Mutating a minibinder against a cyanobacterial DUF1257 protein

The starting design was a 66-residue minibinder that laid its first strand alongside a strand of its target, a DUF1257 domain-containing protein from Cyanobacteriota, and rested a helix against the target's helices.

Target: MSHFSTVKTKLTNRECLVQALQDLKLNPQVHQTAQPLKGYYGGSQGQSAEIIVSGRTIKARADIGFKWNQSSGVYDVIHDSYETVPKLGQDFFSKKLMLAYGQRMVRAKAAELQERFGECAIAESTKGTVQTLRLTFAGHQEVKQFARR

Starting binder: MSEEDKFEIEIAMDIDSETGEAHILAIPRGKNPKLREIALANTLDIIDMLPEKVFDKENVKVEVKQ

Backbone model:
């Protein structure tokens, strides 16, 4: 019986996903083409992914894969919940990962805004479970021009 | 002078450990009305690009400030 299962996600942005995984200290391996996952018994069970968190990183016997789903335009998560839930928590992919991913999406938008409004100052803070990003666009010629139009 | 020439976008994000729901408080800010509108418009763009299943609209609050 296979222990790998697939979790549907809304993860569309590869760079933000990789950065979110790095932020969480999961050391993702990034590949041009899907590579086989290591399952609990060592075999891949026909499962592969372009972005892989080695089971070793979380002291689990199975890898976590993030596989591009061409038909839906998102990354699916391929994991063995019997291995990942004890190590990461039941809601890791729906909560902690998505929060880290969302934070990286905000930072990517800030980079886009810098092209329009000049360099922004980014302040990050954490209070309990609340993560805050403050983007400030000030003092730049482009901002002053928009202010006076 | 420098206060009239800036705008800010603040995004505070939290995931309720009991419900699993994401909560967002977004604060576009600017003393200059034109910049405040730019801050608001781009704040709404940010919210729209976040994963909608994690960040339901009921859990998103936008408070425009000077």
């Amino acid at each position: 019986m296979s222990h790998f299962s697939t979790v549907k996600t809304k993860l569309t942005n590869r760079e933000c996903l990789v950065q979110a995984l790095q932020d969480l200290k999961l050391n993702p391996q990034v590949h041009q083409t899907a590579q086989p996952l290591k399952g609990y018994y060592g075999g891949s069970q026909g499962q592969s992914a372009e972005i892989i968190v080695s089971g070793r990183t979380i002291k689990a016997r199975a890898d976590i894969g993030f596989k591009w789903n061409q038909s839906s335009g998102v990354y699916d998560v391929i994991h063995d919940s019997y291995e990942t839930v004890p190590k990461l928590g039941q809601d890791f992919f729906s909560k902690k990962l998505m929060l880290a991913y969302g934070q990286r999406m905000v930072r990517a938008k800030a980079a886009e805004l810098q092209e329009r409004f000049g360099e922004c100052a980014i302040a990050e803070s954490t209070k309990g479970t609340v993560q805050t990003l403050r983007l400030t666009f000030a003092g730049h010629q482009e901002v002053k021009q928009f202010a006076r139009r | 002078m420098s206060e009239e020439d800036k705008f800010e976008i603040e995004i505070a994000m939290d995931i309720d450990s009991e419900t699993g729901e994401a909560h967002i408080l977004a604060i576009p800010r600017g003393k200059n009305p034109k910049l405040r509108e730019i801050a608001l418009a781009n704040t709404l763009d940010i919210i729209d690009m976040l994963p909608e299943k994690v960040f339901d609209k009921e859990n998103v609050k936008v408070e425009v400030k000077q």

Binder residues Phe7, Ile9, Ile11 and Met13 formed backbone hydrogen bonds with target Phe137, Leu135, Leu133 and Gln131, respectively. On the binder's helix, Ile38, Asn42, Ile46 and Met49 followed a surface running from target Phe117 to Met105. All structures and binding outcomes here came from a prediction model, and none was measured. Each round mutated the parent sequence, meaning the best binder so far.

Round 1 introduced I9E, and predicted affinity was far lower. Ile9 had paired with target Leu135, but the mutant could not be placed reliably. Glutamate can make the same backbone bond, so the likely problem was a charge in nonpolar surroundings.

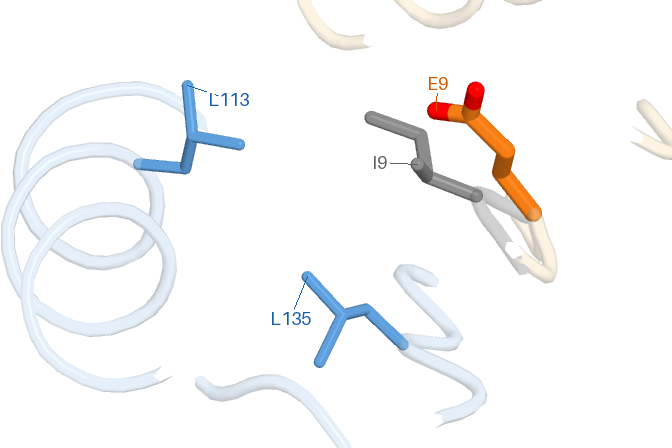
I9E overlaid on the earlier pose near target Leu113 and Leu135, with the old side chain gray, the new one orange and target residues blue. Here and below, any dashes link polar atoms that lie close in one sampled model; some don't hold up in repeat predictions, and the text doesn't count them.

Round 2, K34I+N42D+K61R, gave lower predicted affinity. Binder position 34 gave up its hydrogen bond to the backbone of target Arg149 and only grazed Phe146. Asp42 still lay against target Leu113, now placing a charge beside it, while position 61 stayed off the interface. The three effects could not be separated here.

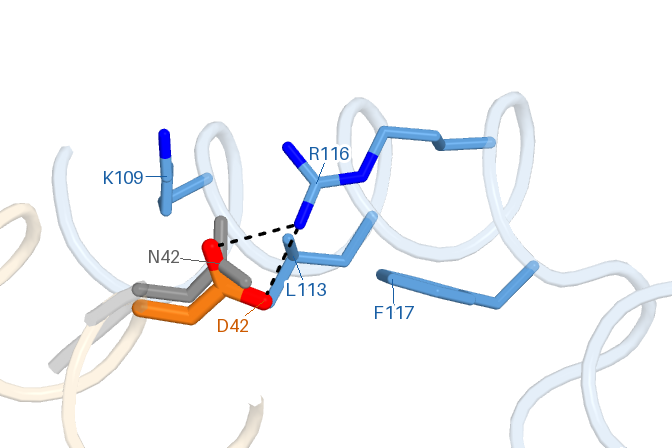
N42D with target Lys109, Leu113, Arg116 and Phe117.

With I11Y in round 3, predicted affinity fell sharply. Ile11 had paired with target Leu133, whereas Tyr11 paired with Leu135 and touched Phe137. The strand had slipped out of register, perhaps because the ring did not fit the original site.

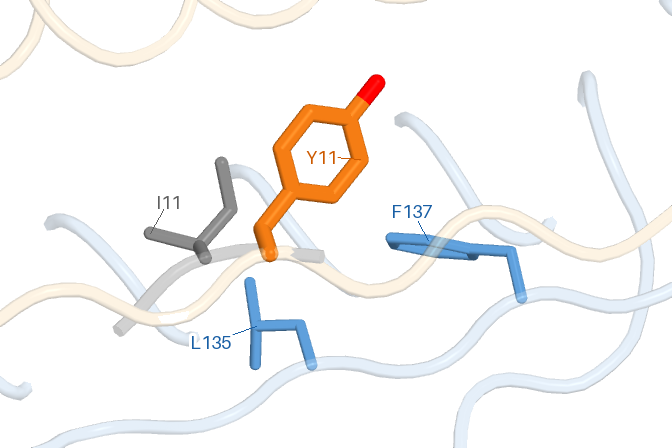
I11Y with target Leu135 and Phe137, the old binder overlaid on the new pose.

Round 4 combined I9N+E10A+I15Y and had much lower predicted affinity. No dependable pose emerged. The mutations made binder position 9 polar, removed Glu10's salt bridge partner role with target Arg134, and enlarged the side chain beside target Leu99. Any of these could have contributed.

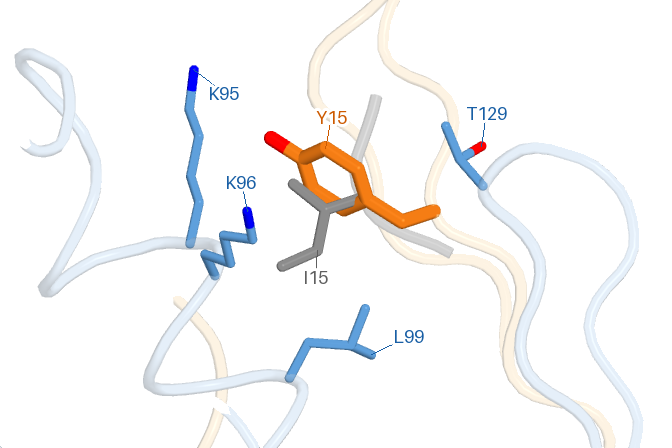
I15Y overlaid on the earlier pose near target Lys95, Lys96, Leu99 and Thr129.

Predicted affinity was lower for I38Y in round 5. The helix tyrosine kept isoleucine's contacts with target Phe117 and Phe146 and also reached Leu113, while binder Glu8 stopped packing on target Arg134. The extra bulk may have strained the fit.

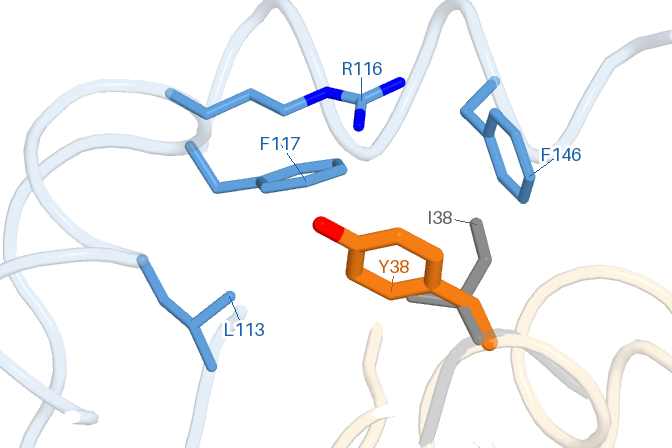
I38Y with target Leu113, Arg116, Phe117 and Phe146.

Round 6 tried I9L+G20E+K34R, leaving predicted affinity about the same. Leu9 preserved the bond to target Leu135 and added contact with Phe137, consistent with a site that accepts aliphatic side chains. Binder Glu20 leaned on target Lys95, and Arg34 lost the hold on target Arg149. The parent sequence was retained.

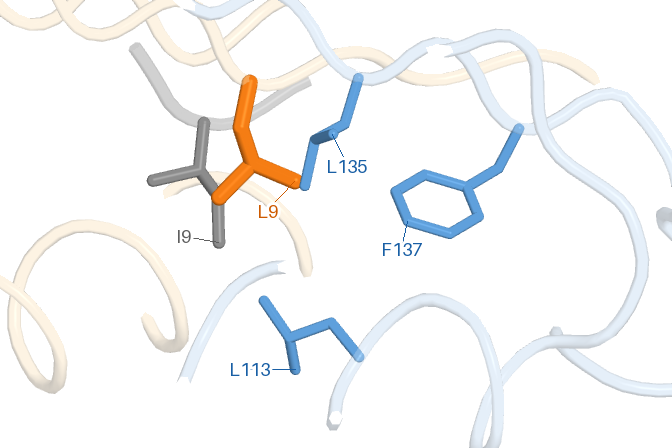
I9L with target Leu113, Leu135 and Phe137.

In round 7, I46D made predicted affinity far lower. Ile46 had rested against target Lys109, yet an acid there yielded no trustworthy pose. The isoleucine probably served to cover the lysine's hydrocarbon stem, and aspartate is also a poor helix former.

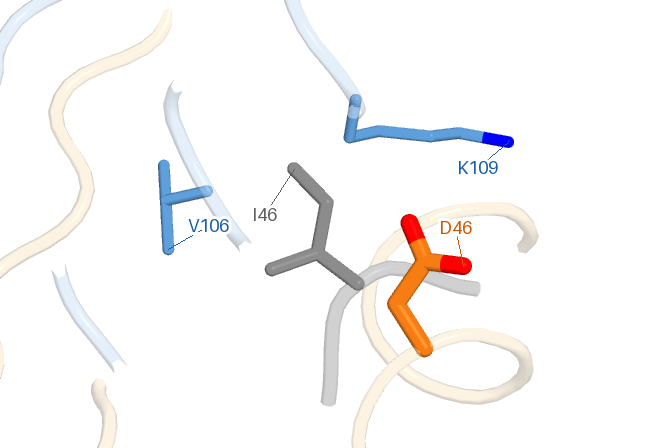
I46D overlaid on the earlier pose near target Val106 and Lys109.

F7L, in round 8, brought a large drop in predicted affinity. Leucine kept the backbone bond and packing with target Phe137 but no longer reached Phe117. This suggested that the binder's ring mattered because it spanned both target aromatics.

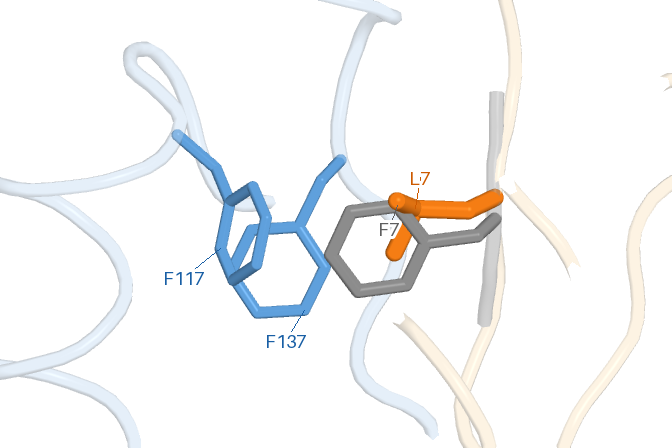
F7L with target Phe117 and Phe137.

Round 9 introduced M49E, and predicted affinity was far higher. Methionine had lain against target Met105 and Lys109, while glutamate formed a salt bridge with that lysine, plausibly reaching its charged tip from a more exposed spot. Binder Asp14 and Ile15 also engaged target Lys95, although Glu10 lost its bridge to target Arg134. This variant became the parent sequence.

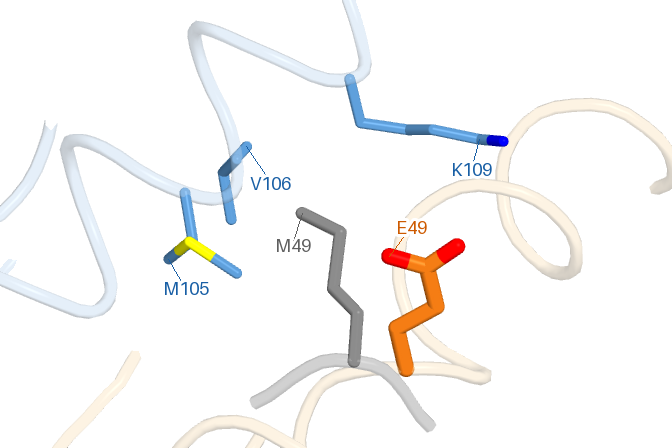
M49E with target Met105, Val106 and Lys109.

For A12S+M13L+V54N in round 10, predicted affinity was lower. Ser12 gained a hydrogen bond to target Thr132, but Leu13 lost methionine's contacts with target Gln103 and Val106, and Asn54 no longer touched target Gly102. Binder Asp14 and Ser17 also released target Lys95. Poorer packing may have outweighed the new bond.

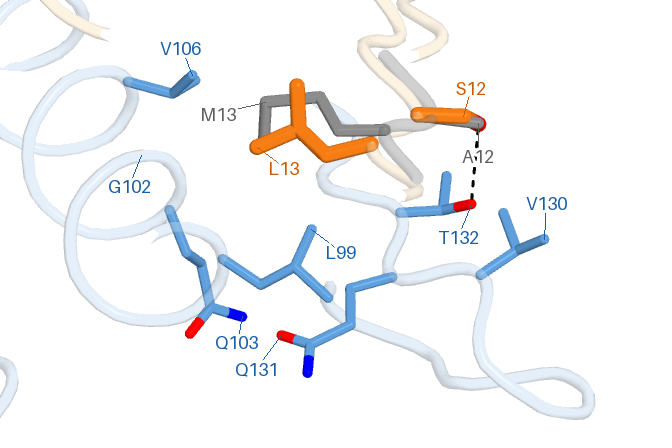
M13L and A12S with target Leu99, Gly102, Gln103, Val106 and Val130 to Thr132.

Round 11, N42D+D45K+E52G, lowered predicted affinity greatly. Asp42 formed a salt bridge with target Arg116 while remaining against Leu113 and Phe117. Lys45 found no lasting partner, and Gly52 lost the backbone hydrogen bond to target Lys10. The cost could not be assigned to one mutation.

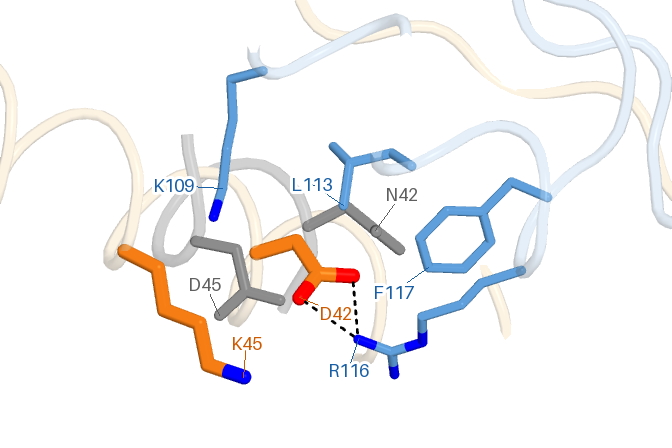
N42D and D45K with target Lys109, Leu113, Arg116 and Phe117.

K34I alone, in round 12, left predicted affinity essentially unchanged. The lysine had touched target Ala147 and the isoleucine made no consistent contact, so this helix position seemed to contribute little. The mutation was not kept.

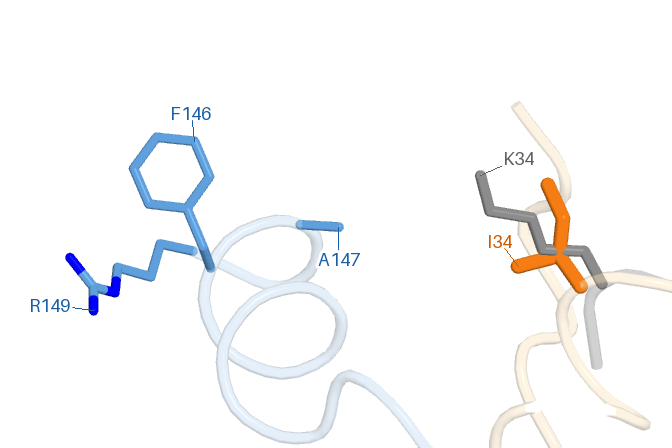
K34I with target Phe146, Ala147 and Arg149.

Predicted affinity was far lower with F7H in round 13. Histidine only brushed target Phe137 and Ala138, losing both the backbone bond and the Phe117 contact, and the binder shifted. A smaller, more polar ring apparently could not anchor this end of the strand.

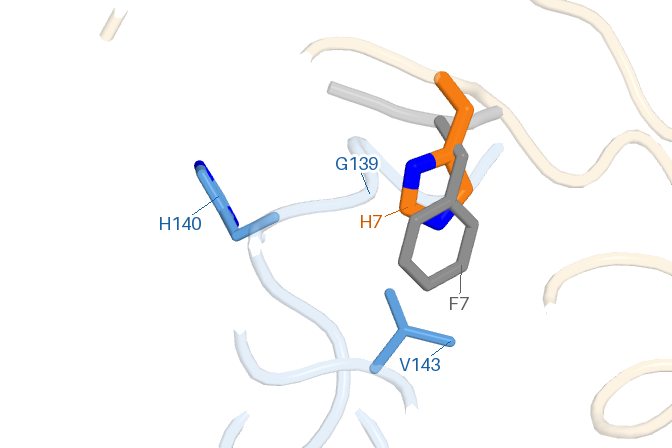
F7H with target Gly139, His140 and Val143, the old binder overlaid on the new pose.

Round 14 tested N42D alone and gave much lower predicted affinity. Aspartate again bridged to target Arg116 and touched Phe117, but left Leu113, and binder Glu52 lost its bond to target Lys10. Stripping water from a charge on this hydrophobic patch probably cost more than the bridge returned, which could also help explain rounds 2 and 11.

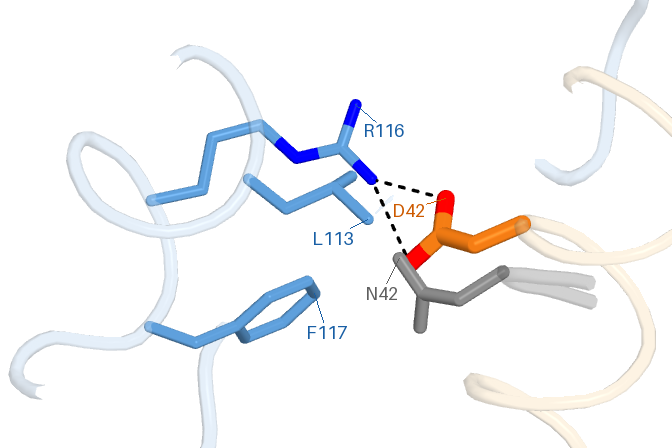
N42D with target Leu113, Arg116 and Phe117.

In round 15, M1W+D5V+F7Y reduced predicted affinity steeply. Trp1 made no stable contact, and Val5 exchanged a salt bridge with target Lys144 for a backbone bond to Gly139. Tyr7 held target Phe137 but missed Phe117, echoing the other substitutions there, though its share of the loss was not isolated.

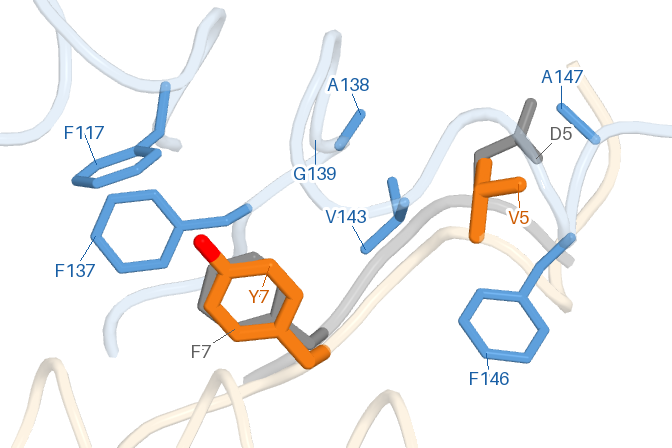
D5V and F7Y with target Phe117, Phe137, Ala138, Gly139, Val143, Phe146 and Ala147.

Round 16 combined K34I+P51V+V62I, and predicted affinity was higher. Ile34 settled against target Phe146, Val51 only skimmed target Lys10 as proline had, and Ile62 stayed off the interface. Binder Leu50 and Phe55 gained contacts with target Gly102 and Leu99, respectively, while Glu49 lost its salt bridge. Since K34I alone had been neutral, the gain may have involved subtle repacking of the binder, but the contacts did not settle its source. All three mutations entered the parent sequence.

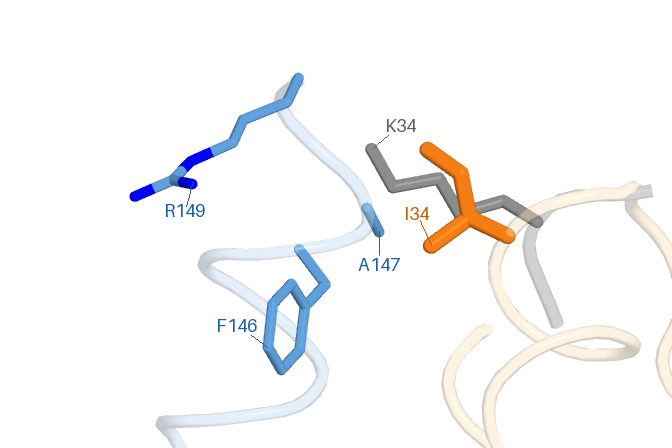
K34I with target Phe146, Ala147 and Arg149.

With K53F in round 17, predicted affinity stayed about level. Phenylalanine rested on target Met105 just as lysine had, suggesting that either a ring or a long hydrocarbon stem sufficed. The parent sequence kept its lysine.

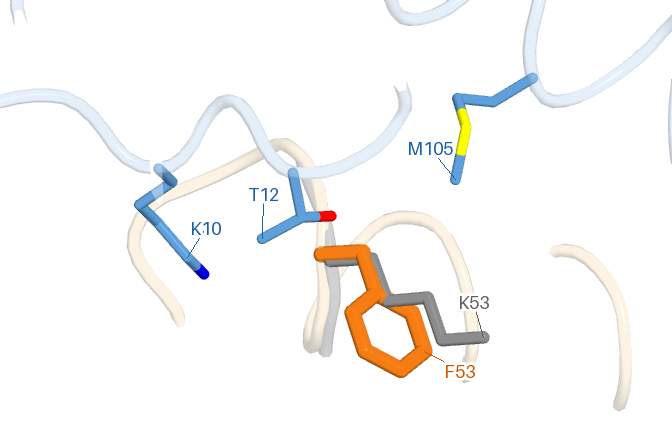
K53F with target Lys10, Thr12 and Met105.

Round 18, E52K+K53E+V54A, had far lower predicted affinity. Lys52 lost the backbone bond to target Lys10, and Glu53 traded packing on target Met105 for a salt bridge with Lys109. Ala54 kept target Met105 but lost Tyr101 and Gly102. The binder adopted a different pose, possibly because this end of its helix had lost its grip.

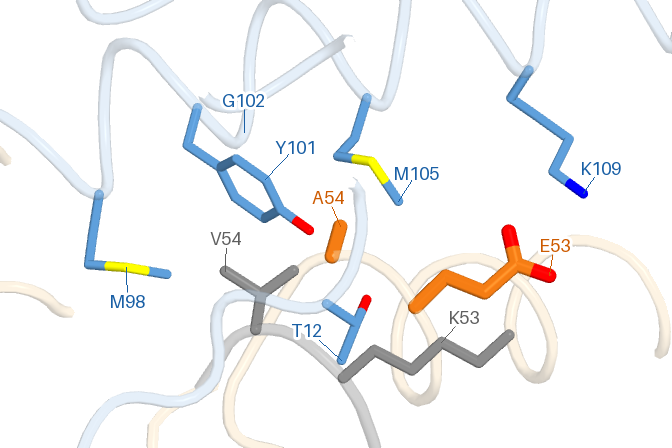
V54A and K53E with target Thr12, Met98, Tyr101, Gly102, Met105 and Lys109.

The best design overall came from round 16 and carried K34I+M49E+P51V+V62I. Its predicted affinity was far higher than that of the starting design, and its interface was modelled with confidence.

Final binder: MSEEDKFEIEIAMDIDSETGEAHILAIPRGKNPILREIALANTLDIIDELVEKVFDKENVKIEVKQ

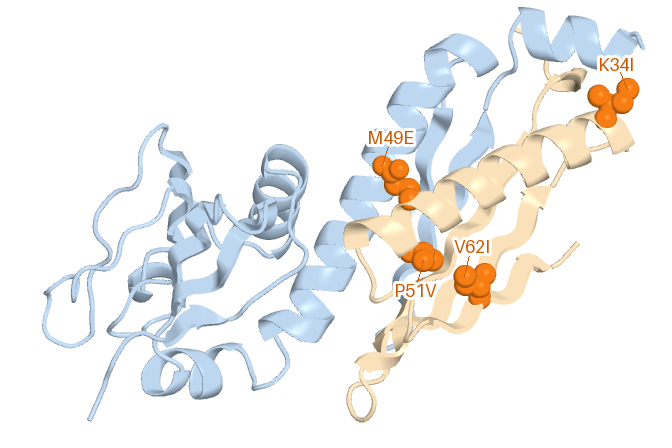
The final complex, with the target pale blue, the binder pale orange and side chains differing from the start shown as orange spheres.

The predictions favored a binder strand paired in register with target Gln131 to Phe137. On the binder, that meant phenylalanine at 7 spanning target Phe117 and Phe137, an aliphatic residue at 9, and isoleucine rather than tyrosine at 11. Binder Met13, reaching target Val106, and Asp14 and Ile15, holding target Lys95, completed the strand, though none was tested alone.

Along the binder's helix, the predictions favored isoleucine at 38 and 46, neutral asparagine at 42, and glutamate at 49 near target Lys109, even though that salt bridge did not persist. Combined mutations also hinted at keeping binder Val54 against target Tyr101 and Gly102, while position 34 was tolerant and 53 accepted phenylalanine. The changes to avoid were acids at binder positions 9, 42 and 46, tyrosine at 11 or 38, and replacements for Phe7 that lost target Phe117. A new salt bridge was no guarantee of higher predicted affinity, especially where it displaced nonpolar packing on the target's hydrophobic surface.